A site made of loops, a short stretch of helix and a little strand poses a mixed chemical problem: a binder must accommodate carboxylates, cover small nonpolar side chains and supply partners for exposed backbone groups. Here that site belongs to a bacterial 2-iminobutanoate/2-iminopropanoate deaminase, and the binder is a nanobody. All structures and binding outcomes below are computed, and none has been checked by experiment.

Target sequence: MDAQVVEAPFDWQEQYAISQAHRVGHLVFTSGQAAIAPDGTVVGAGDLRAQIEQTMTNLAAVLEAAGSSLERVFKVTIYVTDMAGFPDIVDMRRRWFKAPWPSDTIVQVAALGLPELLVEIEAVATVDEA

Starting nanobody: QVQLQESGGGLVQAGGSLRLSCAASGITIRGNNLAWYRQTPGKQRERIAIIIRSDLTFYVDSVKGRFTISRDDAKNTMYLQMNSLIPEDTAVYYCNLILVTLDEYPSFWGRGTQVTVSS

Backbone model:
């Protein structure tokens, strides 16, 4: 079973030598998404809530391009630079997902790929059946 | 047999407009990802606009605000409206369809149409 690269909806991934997602059979594995606008600029410096909104908007678009959706996500891994933002993360889960909730891991890390980034989220999802 | 066929290219003066069309046969465009690429001599083919299956659109910075990708599912045709053209837009333009199904994700290409923008 071969992994197929998803044609990314954004053009900034090339400068970092990553793909935004791959399909493997009926599964989609995404790169970690972050508060990077489609033009490659960081959105919401110092503002975790704004960064969450851009991150989840990006994740949804990558999943749609892969033939999936946020409703098809069953596993999420969340990286934050400050766990004091945990209540904002729980709020994000309630606003962007629904029960039964995806399986989840959240960890605090020392830094993300760009210094302004406060959150990064990767997901595994199933491809839409029809 | 899947075919994508571009039309609408040609010679245009700087500041002018062109509308490219890409008619699909043997495959429906509805529910799939559609894109326009361009290639100048000596450079790699570059994706400049995409409309994903949810109808969200994305553009590279060099064409944003000037070019518009669209689709007409009833005519099975996608379009690229190109306004405020500049000589740097001179290229061969290709349409692209990614078939999005449960089991497959293949890419199909048109043969390209030349756009030449004179100063």
């Amino acid at each position: 079973m071969d992994a197929q690269v998803v044609e990314a909806p954004f053009d900034w991934q090339e400068q970092y030598a990553i793909s935004q997602a791959h399909r493997v059979g009926h599964l989609v594995f995404t790169s970690g998404q972050a508060a990077i606008a489609p033009d490659g600029t960081v959105v919401g410096a110092g503002d975790l809530r704004a960064q969450i909104e851009q991150t989840m908007t990006n994740l949804a678009a990558v999943l749609e391009a892969a033939g999936s959706s946020l409703e098809r996500v069953f596993k999420v891994t969340i990286y934050v630079t400050d766990m004091a933002g945990f209540p904002d993360i729980v709020d994000m889960r309630r606003r962007w997902f629904k029960a039964p909730w995806p399986s989840d891991t959240i960890v605090q890390v020392a830094a993300l790929g760009l210094p302004e980034l406060l959150v990064e989220i990767e997901a595994v999802a199933t491809v839409d059946e029809a | 047999q899947v075919q994508l066929q571009e039309s609408g290219g040609g010679l245009v003066q700087a500041g002018g407009s062109l509308r490219l069309s890409c008619a699909a046969s043997g495959i429906t465009i509805r529910g799939n990802n559609l894109a326009w690429y361009r290639q100048t001599p000596g450079k790699q083919r570059e994706r400049i606009a995409i409309i994903i299956r949810s109808d969200l659109t994305f553009y590279v910075d060099s064409v944003k605000g000037r070019f518009t990708i669209s689709r007409d599912d009833a005519k099975n045709t996608m379009y690229l409206q190109m306004n405020s053209l500049i000589p740097e837009d001179t290229a061969v333009y290709y349409c692209n369809l990614i078939l999005v199904t449960l089991d497959e994700y293949p890419s199909f290409w048109g043969r390209g149409t030349q756009v030449t923008v004179s100063s």

Numbering is sequential along each chain and follows no antibody scheme. Each round makes replacements in the parent sequence, the best nanobody up to that point, and is judged against it.

## Round 1: Ile52→Val

Ile52→Val, in CDR2, makes the nanobody far less likely to bind, by the model. Isoleucine rests against Ala61 and Ala65 of the target helix, whereas the valine variant cannot be placed reliably. Alanines offer only a shallow nonpolar surface, so losing a single carbon may leave the side chain short of it.

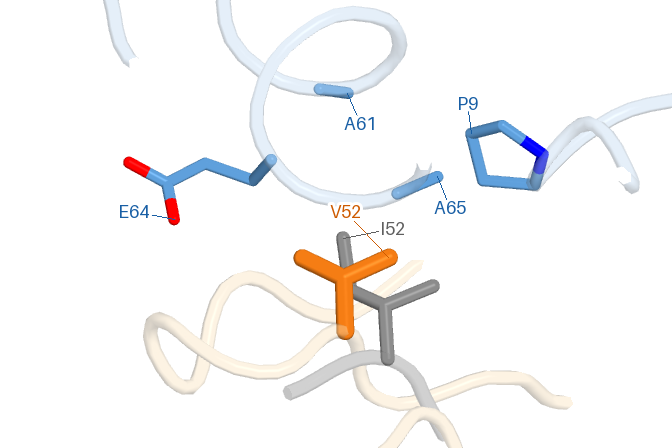
Ile52→Val near target Pro9, Ala61, Glu64 and Ala65, with the old side chain gray, the new one orange and target residues blue. Dashes in these pictures mark polar contacts in a single prediction; a bond that most other predictions lack is treated as absent in the text.

## Round 2: Ile52→Thr

With Ile52→Thr, predicted affinity falls steeply, and no dependable binding arrangement emerges. Threonine is as short as valine and also brings a hydroxyl to the target's alanine patch, probably a poor match in both reach and polarity.

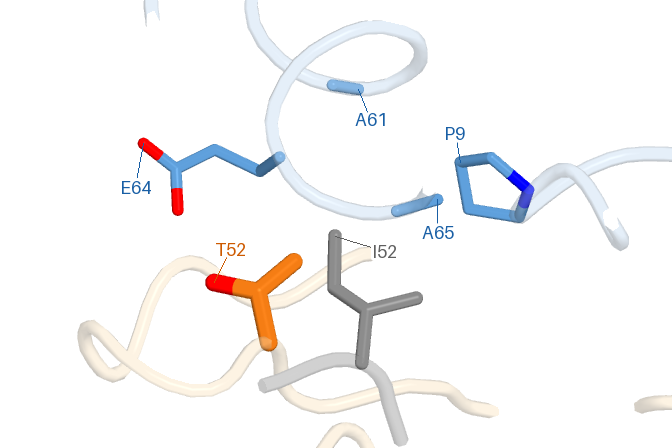
Ile52→Thr near target Pro9, Ala61, Glu64 and Ala65.

## Round 3: Ser54→Glu

The CDR2 replacement Ser54→Glu comes out far behind in the prediction. Serine lies against target Glu64, which forms a salt bridge with the nanobody's Arg53. The variant's placement is uncertain, but a larger, negative side chain would plausibly crowd and repel Glu64.

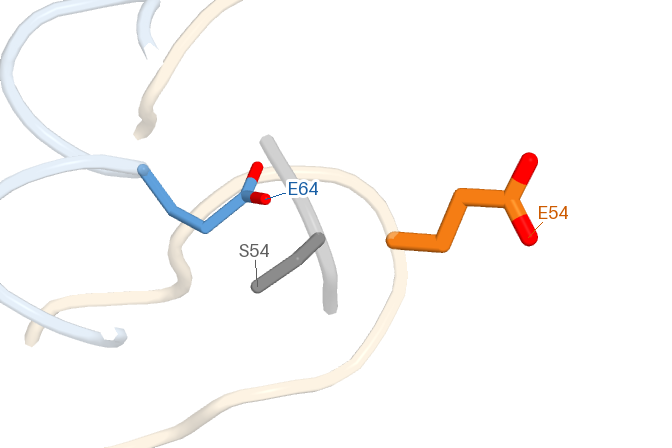
Ser54→Glu beside target Glu64, with the variant laid onto the parent's pose.

## Round 4: Asn33→Thr

Asn33→Thr, in CDR1, sharply lowers predicted affinity. The asparagine hydrogen-bonds to the backbone of target Ala65, and with threonine the model finds no trustworthy complex. The shorter, branched side chain probably cannot reach the same backbone group.

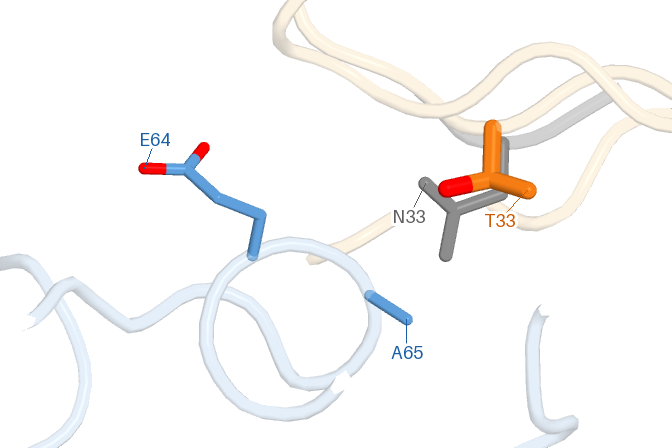
Asn33→Thr near target Glu64 and Ala65.

## Round 5: Leu102→Val

Leu102→Val, in CDR3, comes out behind in the prediction. Leucine hydrogen-bonds through its backbone to target Arg23 and lays its side chain against His26, Val127 and Glu129. Valine keeps all of this except the Val127 contact, suggesting that leucine's extra length earns useful hydrophobic burial.

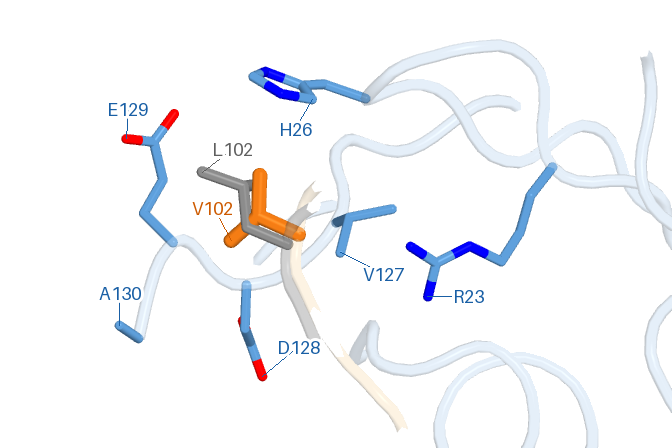
Leu102→Val among target Arg23, His26 and Val127 to Ala130.

## Round 6: Ile50→Leu

After Ile50→Leu in CDR2, the nanobody is less likely to bind, by the model. Isoleucine only grazes target Ala8 and Pro9, and leucine makes fuller contact with Pro9. However, the nanobody's Asp61, already near target Asp39, now also approaches target Asp11. That repulsion may outweigh the improved packing.

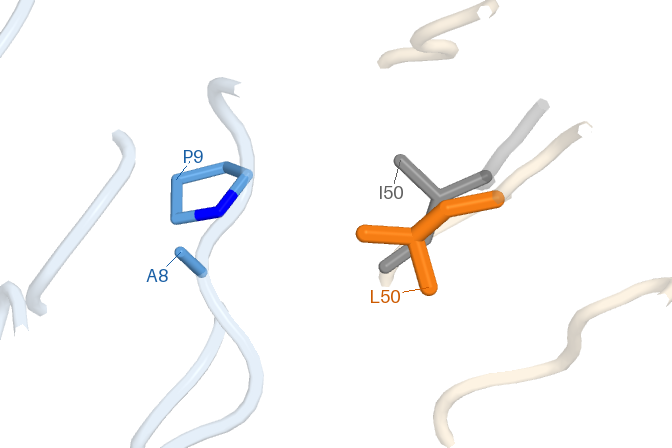
Ile50→Leu beside target Ala8 and Pro9.

## Round 7: Phe58→His

With Phe58→His in CDR2, predicted affinity rises. Histidine preserves the phenylalanine's contacts with target Pro9, Phe10 and Pro38 and adds Asp11. A smaller, polar ring plausibly suits this border between nonpolar residues and a carboxylate.

The surrounding nanobody residues adjust as well. Framework Arg47 gains a hydrogen bond to the target's Phe10 backbone, and Ile52 and Leu56 meet Pro9, although Ile52 leaves Ala61 and Arg53 loses its bond to the Gly67 backbone. His58 enters the parent sequence.

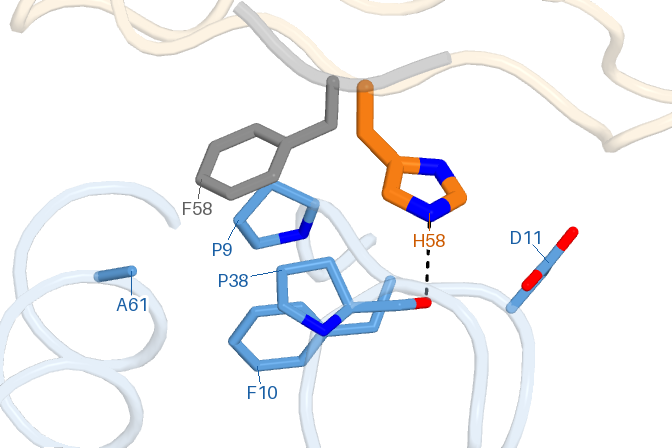
Phe58→His near target Pro9, Phe10, Asp11, Pro38 and Ala61.

## Round 8: His58→Phe/Thr101→Ile/Tyr105→Phe

His58→Phe/Thr101→Ile/Tyr105→Phe finishes far behind in the prediction, without a reliable docked structure. It undoes the previous gain and alters two CDR3 residues. In the parent, Thr101 bonds through its backbone to target Arg23, while Tyr105 lies against Val6, Arg23 and Ala66 and hydrogen-bonds to the Ala65 backbone. Each replacement removes a polar side-chain group, but this round cannot apportion the loss.

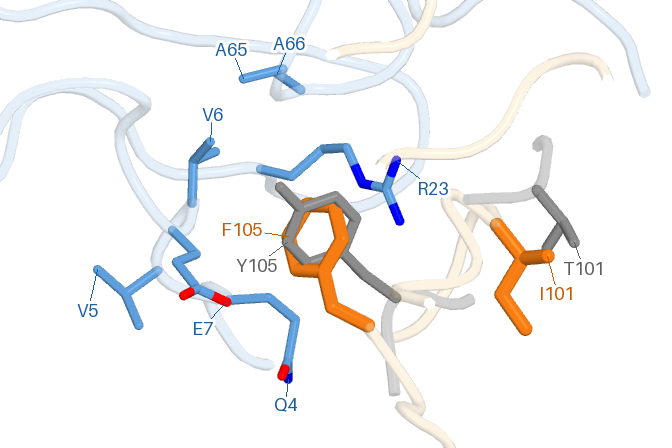
Tyr105→Phe and Thr101→Ile near target Gln4 to Glu7, Arg23, Ala65 and Ala66.

## Round 9: His58→Tyr/Leu102→Val/Glu104→Ser

Predicted affinity falls with His58→Tyr/Leu102→Val/Glu104→Ser. Tyrosine touches the same target residues as histidine, and Ile52 regains target Ala61, but Arg47 loses its bond to the Phe10 backbone. Val102 again misses target Val127, though it meets Ala130. At CDR3 position 104, either side chain only brushes target Arg23. Since Val102 was unfavorable alone, it may contribute here, leaving the other replacements' effects unresolved.

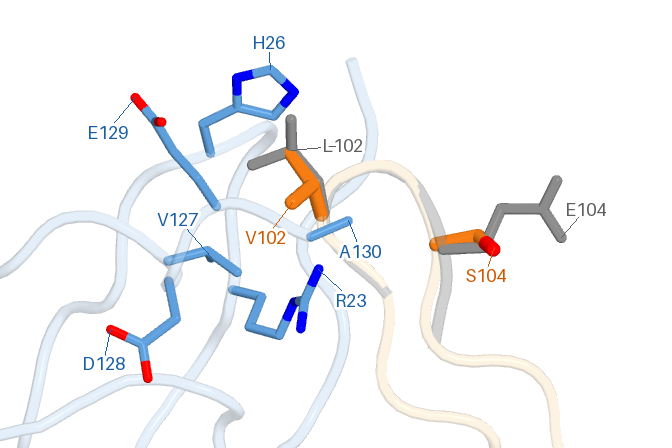
Leu102→Val and Glu104→Ser near target Arg23, His26 and Val127 to Ala130.

## Round 10: Tyr105→Arg

The model rates Tyr105→Arg as much less likely to bind. Arginine keeps no lasting contact with the target, perhaps because a flexible cation is unwelcome beside target Arg23. The pose shifts: the nanobody's Val100 takes over from Leu102 in bonding to Arg23, and His58 bonds to the Pro9 backbone while Arg47 releases Phe10. These exchanges apparently do not compensate for the missing tyrosine.

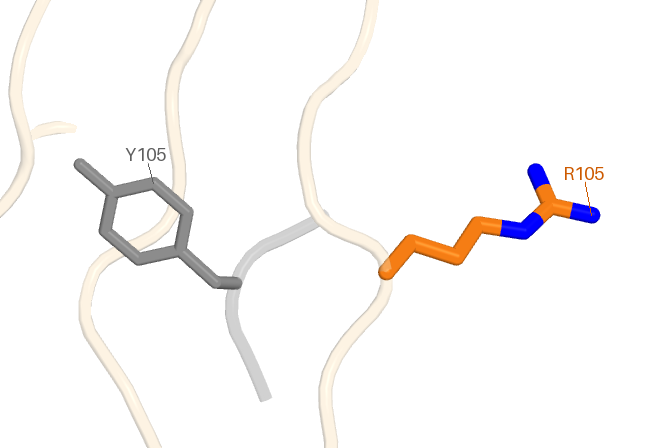
Tyr105→Arg, with the old binder laid onto the new pose and no target residue close enough to draw.

## Round 11: Tyr105→Ile

Tyr105→Ile brings a large fall in predicted affinity. Isoleucine still touches target Val6 and Arg23, and its backbone bonds to Gln4, but the Ala66 contact and the Ala65 hydrogen bond disappear. Elsewhere, framework Tyr37 bonds to target Glu7, while Ile50 and Leu56 lose target Pro9. A short aliphatic group seems unable to bridge from the target's N-terminal segment to its helix.

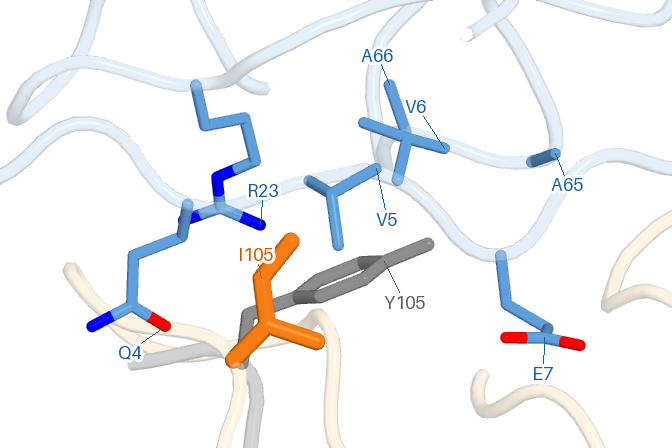
Tyr105→Ile near target Gln4 to Glu7, Arg23, Ala65 and Ala66.

## Round 12: Ile50→Gly/Leu102→Pro/Tyr105→Thr

Ile50→Gly/Leu102→Pro/Tyr105→Thr leaves the nanobody far less likely to bind, by the model, and its position is unresolved. Glycine removes a side chain that in this parent meets target Glu7 and Pro9. Proline lacks the backbone NH that may serve the bond to target Arg23, and threonine lacks tyrosine's ring and reach. Any of these could contribute.

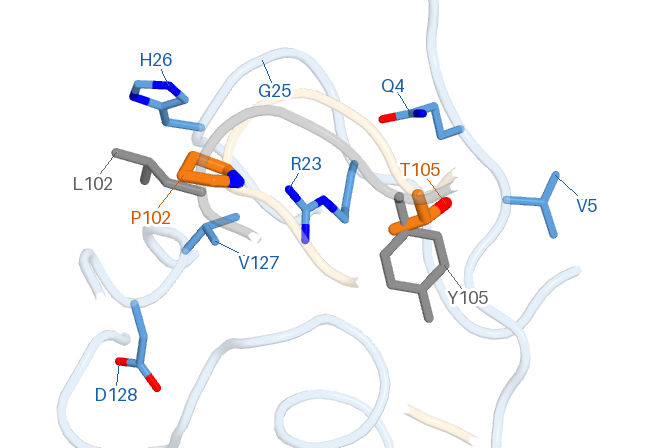
Tyr105→Thr and Leu102→Pro, laid onto the parent's pose, near target Gln4, Val5, Arg23, Gly25, His26, Val127 and Asp128.

## Round 13: Tyr105→Phe

On its own, Tyr105→Phe comes out far behind in the prediction. The ring retains target Val6, Arg23 and Ala66 and also touches Gln4, but the hydrogen bond to the Ala65 backbone is gone. The nanobody's Asp103 also loses its bond to target His26, and Ile50 leaves Pro9. Because only a hydroxyl is removed, that group appears to anchor the loop, consistent with every other replacement at this position.

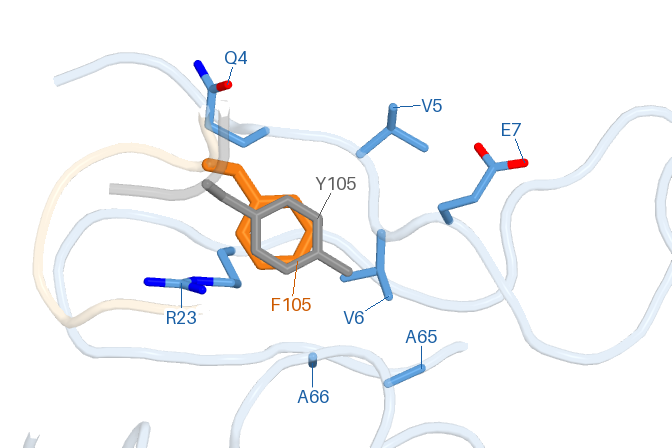
Tyr105→Phe near target Gln4 to Glu7, Arg23, Ala65 and Ala66.

## Round 14: Ile52→Tyr

Predicted affinity drops heavily with Ile52→Tyr. The parent's isoleucine sits between target Pro9 and Ala65, and the variant yields no credible complex. A phenol ring is probably too bulky for that space. Together with valine and threonine, this suggests a narrow size tolerance.

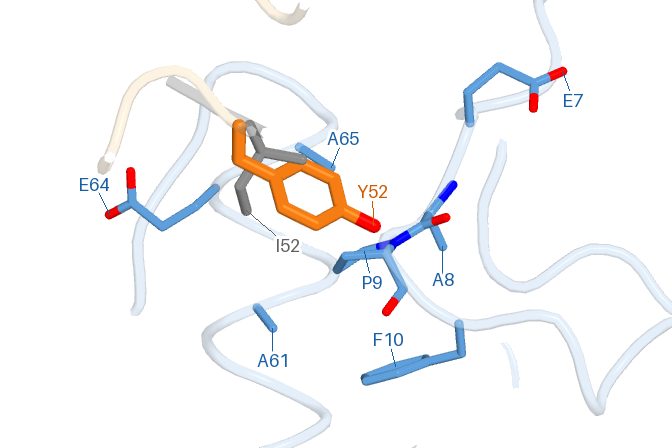
Ile52→Tyr, laid onto the parent's pose, near target Glu7 to Phe10, Ala61, Glu64 and Ala65.

## Round 15: Val100→Ile

Val100→Ile, in CDR3, makes the nanobody more likely to bind, by the model. Valine only skims target Arg23, Ala65, Ala66 and Gly67, whereas isoleucine settles against Gly67. The added carbon may fill space over this glycine at the end of the helix. The nanobody's Glu104 also gains a backbone hydrogen bond to target Arg23, although Arg53 packs less against Glu64. Ile100 is carried forward.

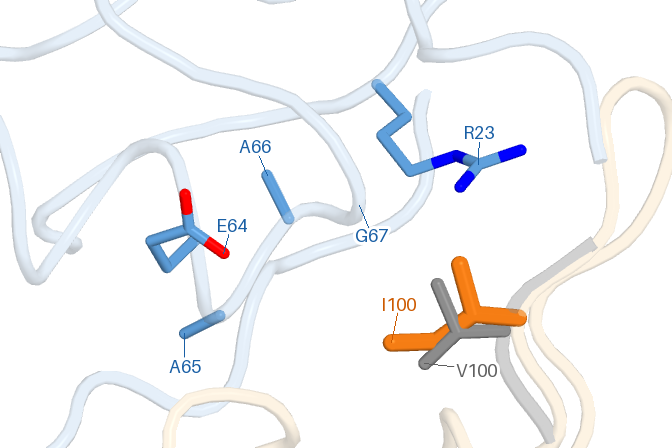
Val100→Ile near target Arg23 and Glu64 to Gly67.

## Round 16: Asp55→Gly/Tyr59→Arg/Pro106→Lys

Asp55→Gly/Tyr59→Arg/Pro106→Lys comes out ahead in the prediction. None of the original residues, two in CDR2 and one in CDR3, holds a steady target contact, and among the new ones only Arg59 makes a glancing approach, to target Asp11. The nanobody's Tyr105 gains a hydrogen bond to the target's Glu7 backbone.

Direct contacts explain little here. The more positive charge may complement the acidic site, or the loops may sit differently, but no single replacement can be credited. All three are kept.

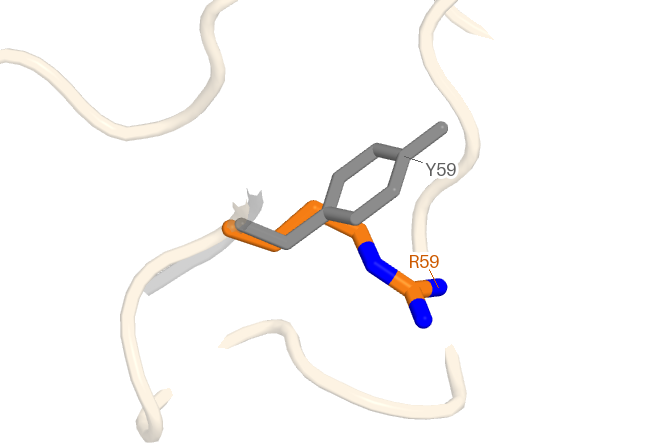
Tyr59→Arg, with no target residue close enough to draw.

## The resulting design

The best design carries Asp55→Gly/Phe58→His/Tyr59→Arg/Val100→Ile/Pro106→Lys. It comes out far ahead of the starting nanobody in the prediction, and its interface is modelled with confidence.

Final nanobody: QVQLQESGGGLVQAGGSLRLSCAASGITIRGNNLAWYRQTPGKQRERIAIIIRSGLTHRVDSVKGRFTISRDDAKNTMYLQMNSLIPEDTAVYYCNLILITLDEYKSFWGRGTQVTVSS

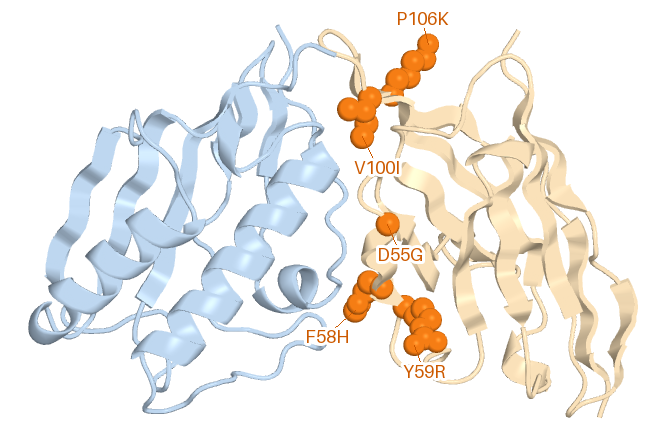
The whole final complex, with the target pale blue, the binder pale orange and side chains that differ from the start as orange spheres.

## What the predictions favor

At the target helix, the predictions favor side chains that reach backbone groups: nanobody Asn33 and Tyr105 both bond to Ala65, and Tyr105 appears to need its ring and its hydroxyl. Aliphatic residues must be closely sized, with Ile52 between target Pro9 and the helix, Ile100 near Gly67 and Leu102 reaching Val127. Ile50 is preferred to leucine, and His58 suits the Pro9 to Asp11 loop, hydrogen-bonding to Asp11 in the final model.

The final design also pairs Arg47 with target Glu7 and Arg53 with Glu64 and Asp128, while its CDR3 backbone bonds to Arg23, though these features are not tested in isolation. The predictions argue against shortening positions 33, 52 or 102, enlarging position 52, replacing Tyr105, or bringing acidic side chains close to the target's carboxylates.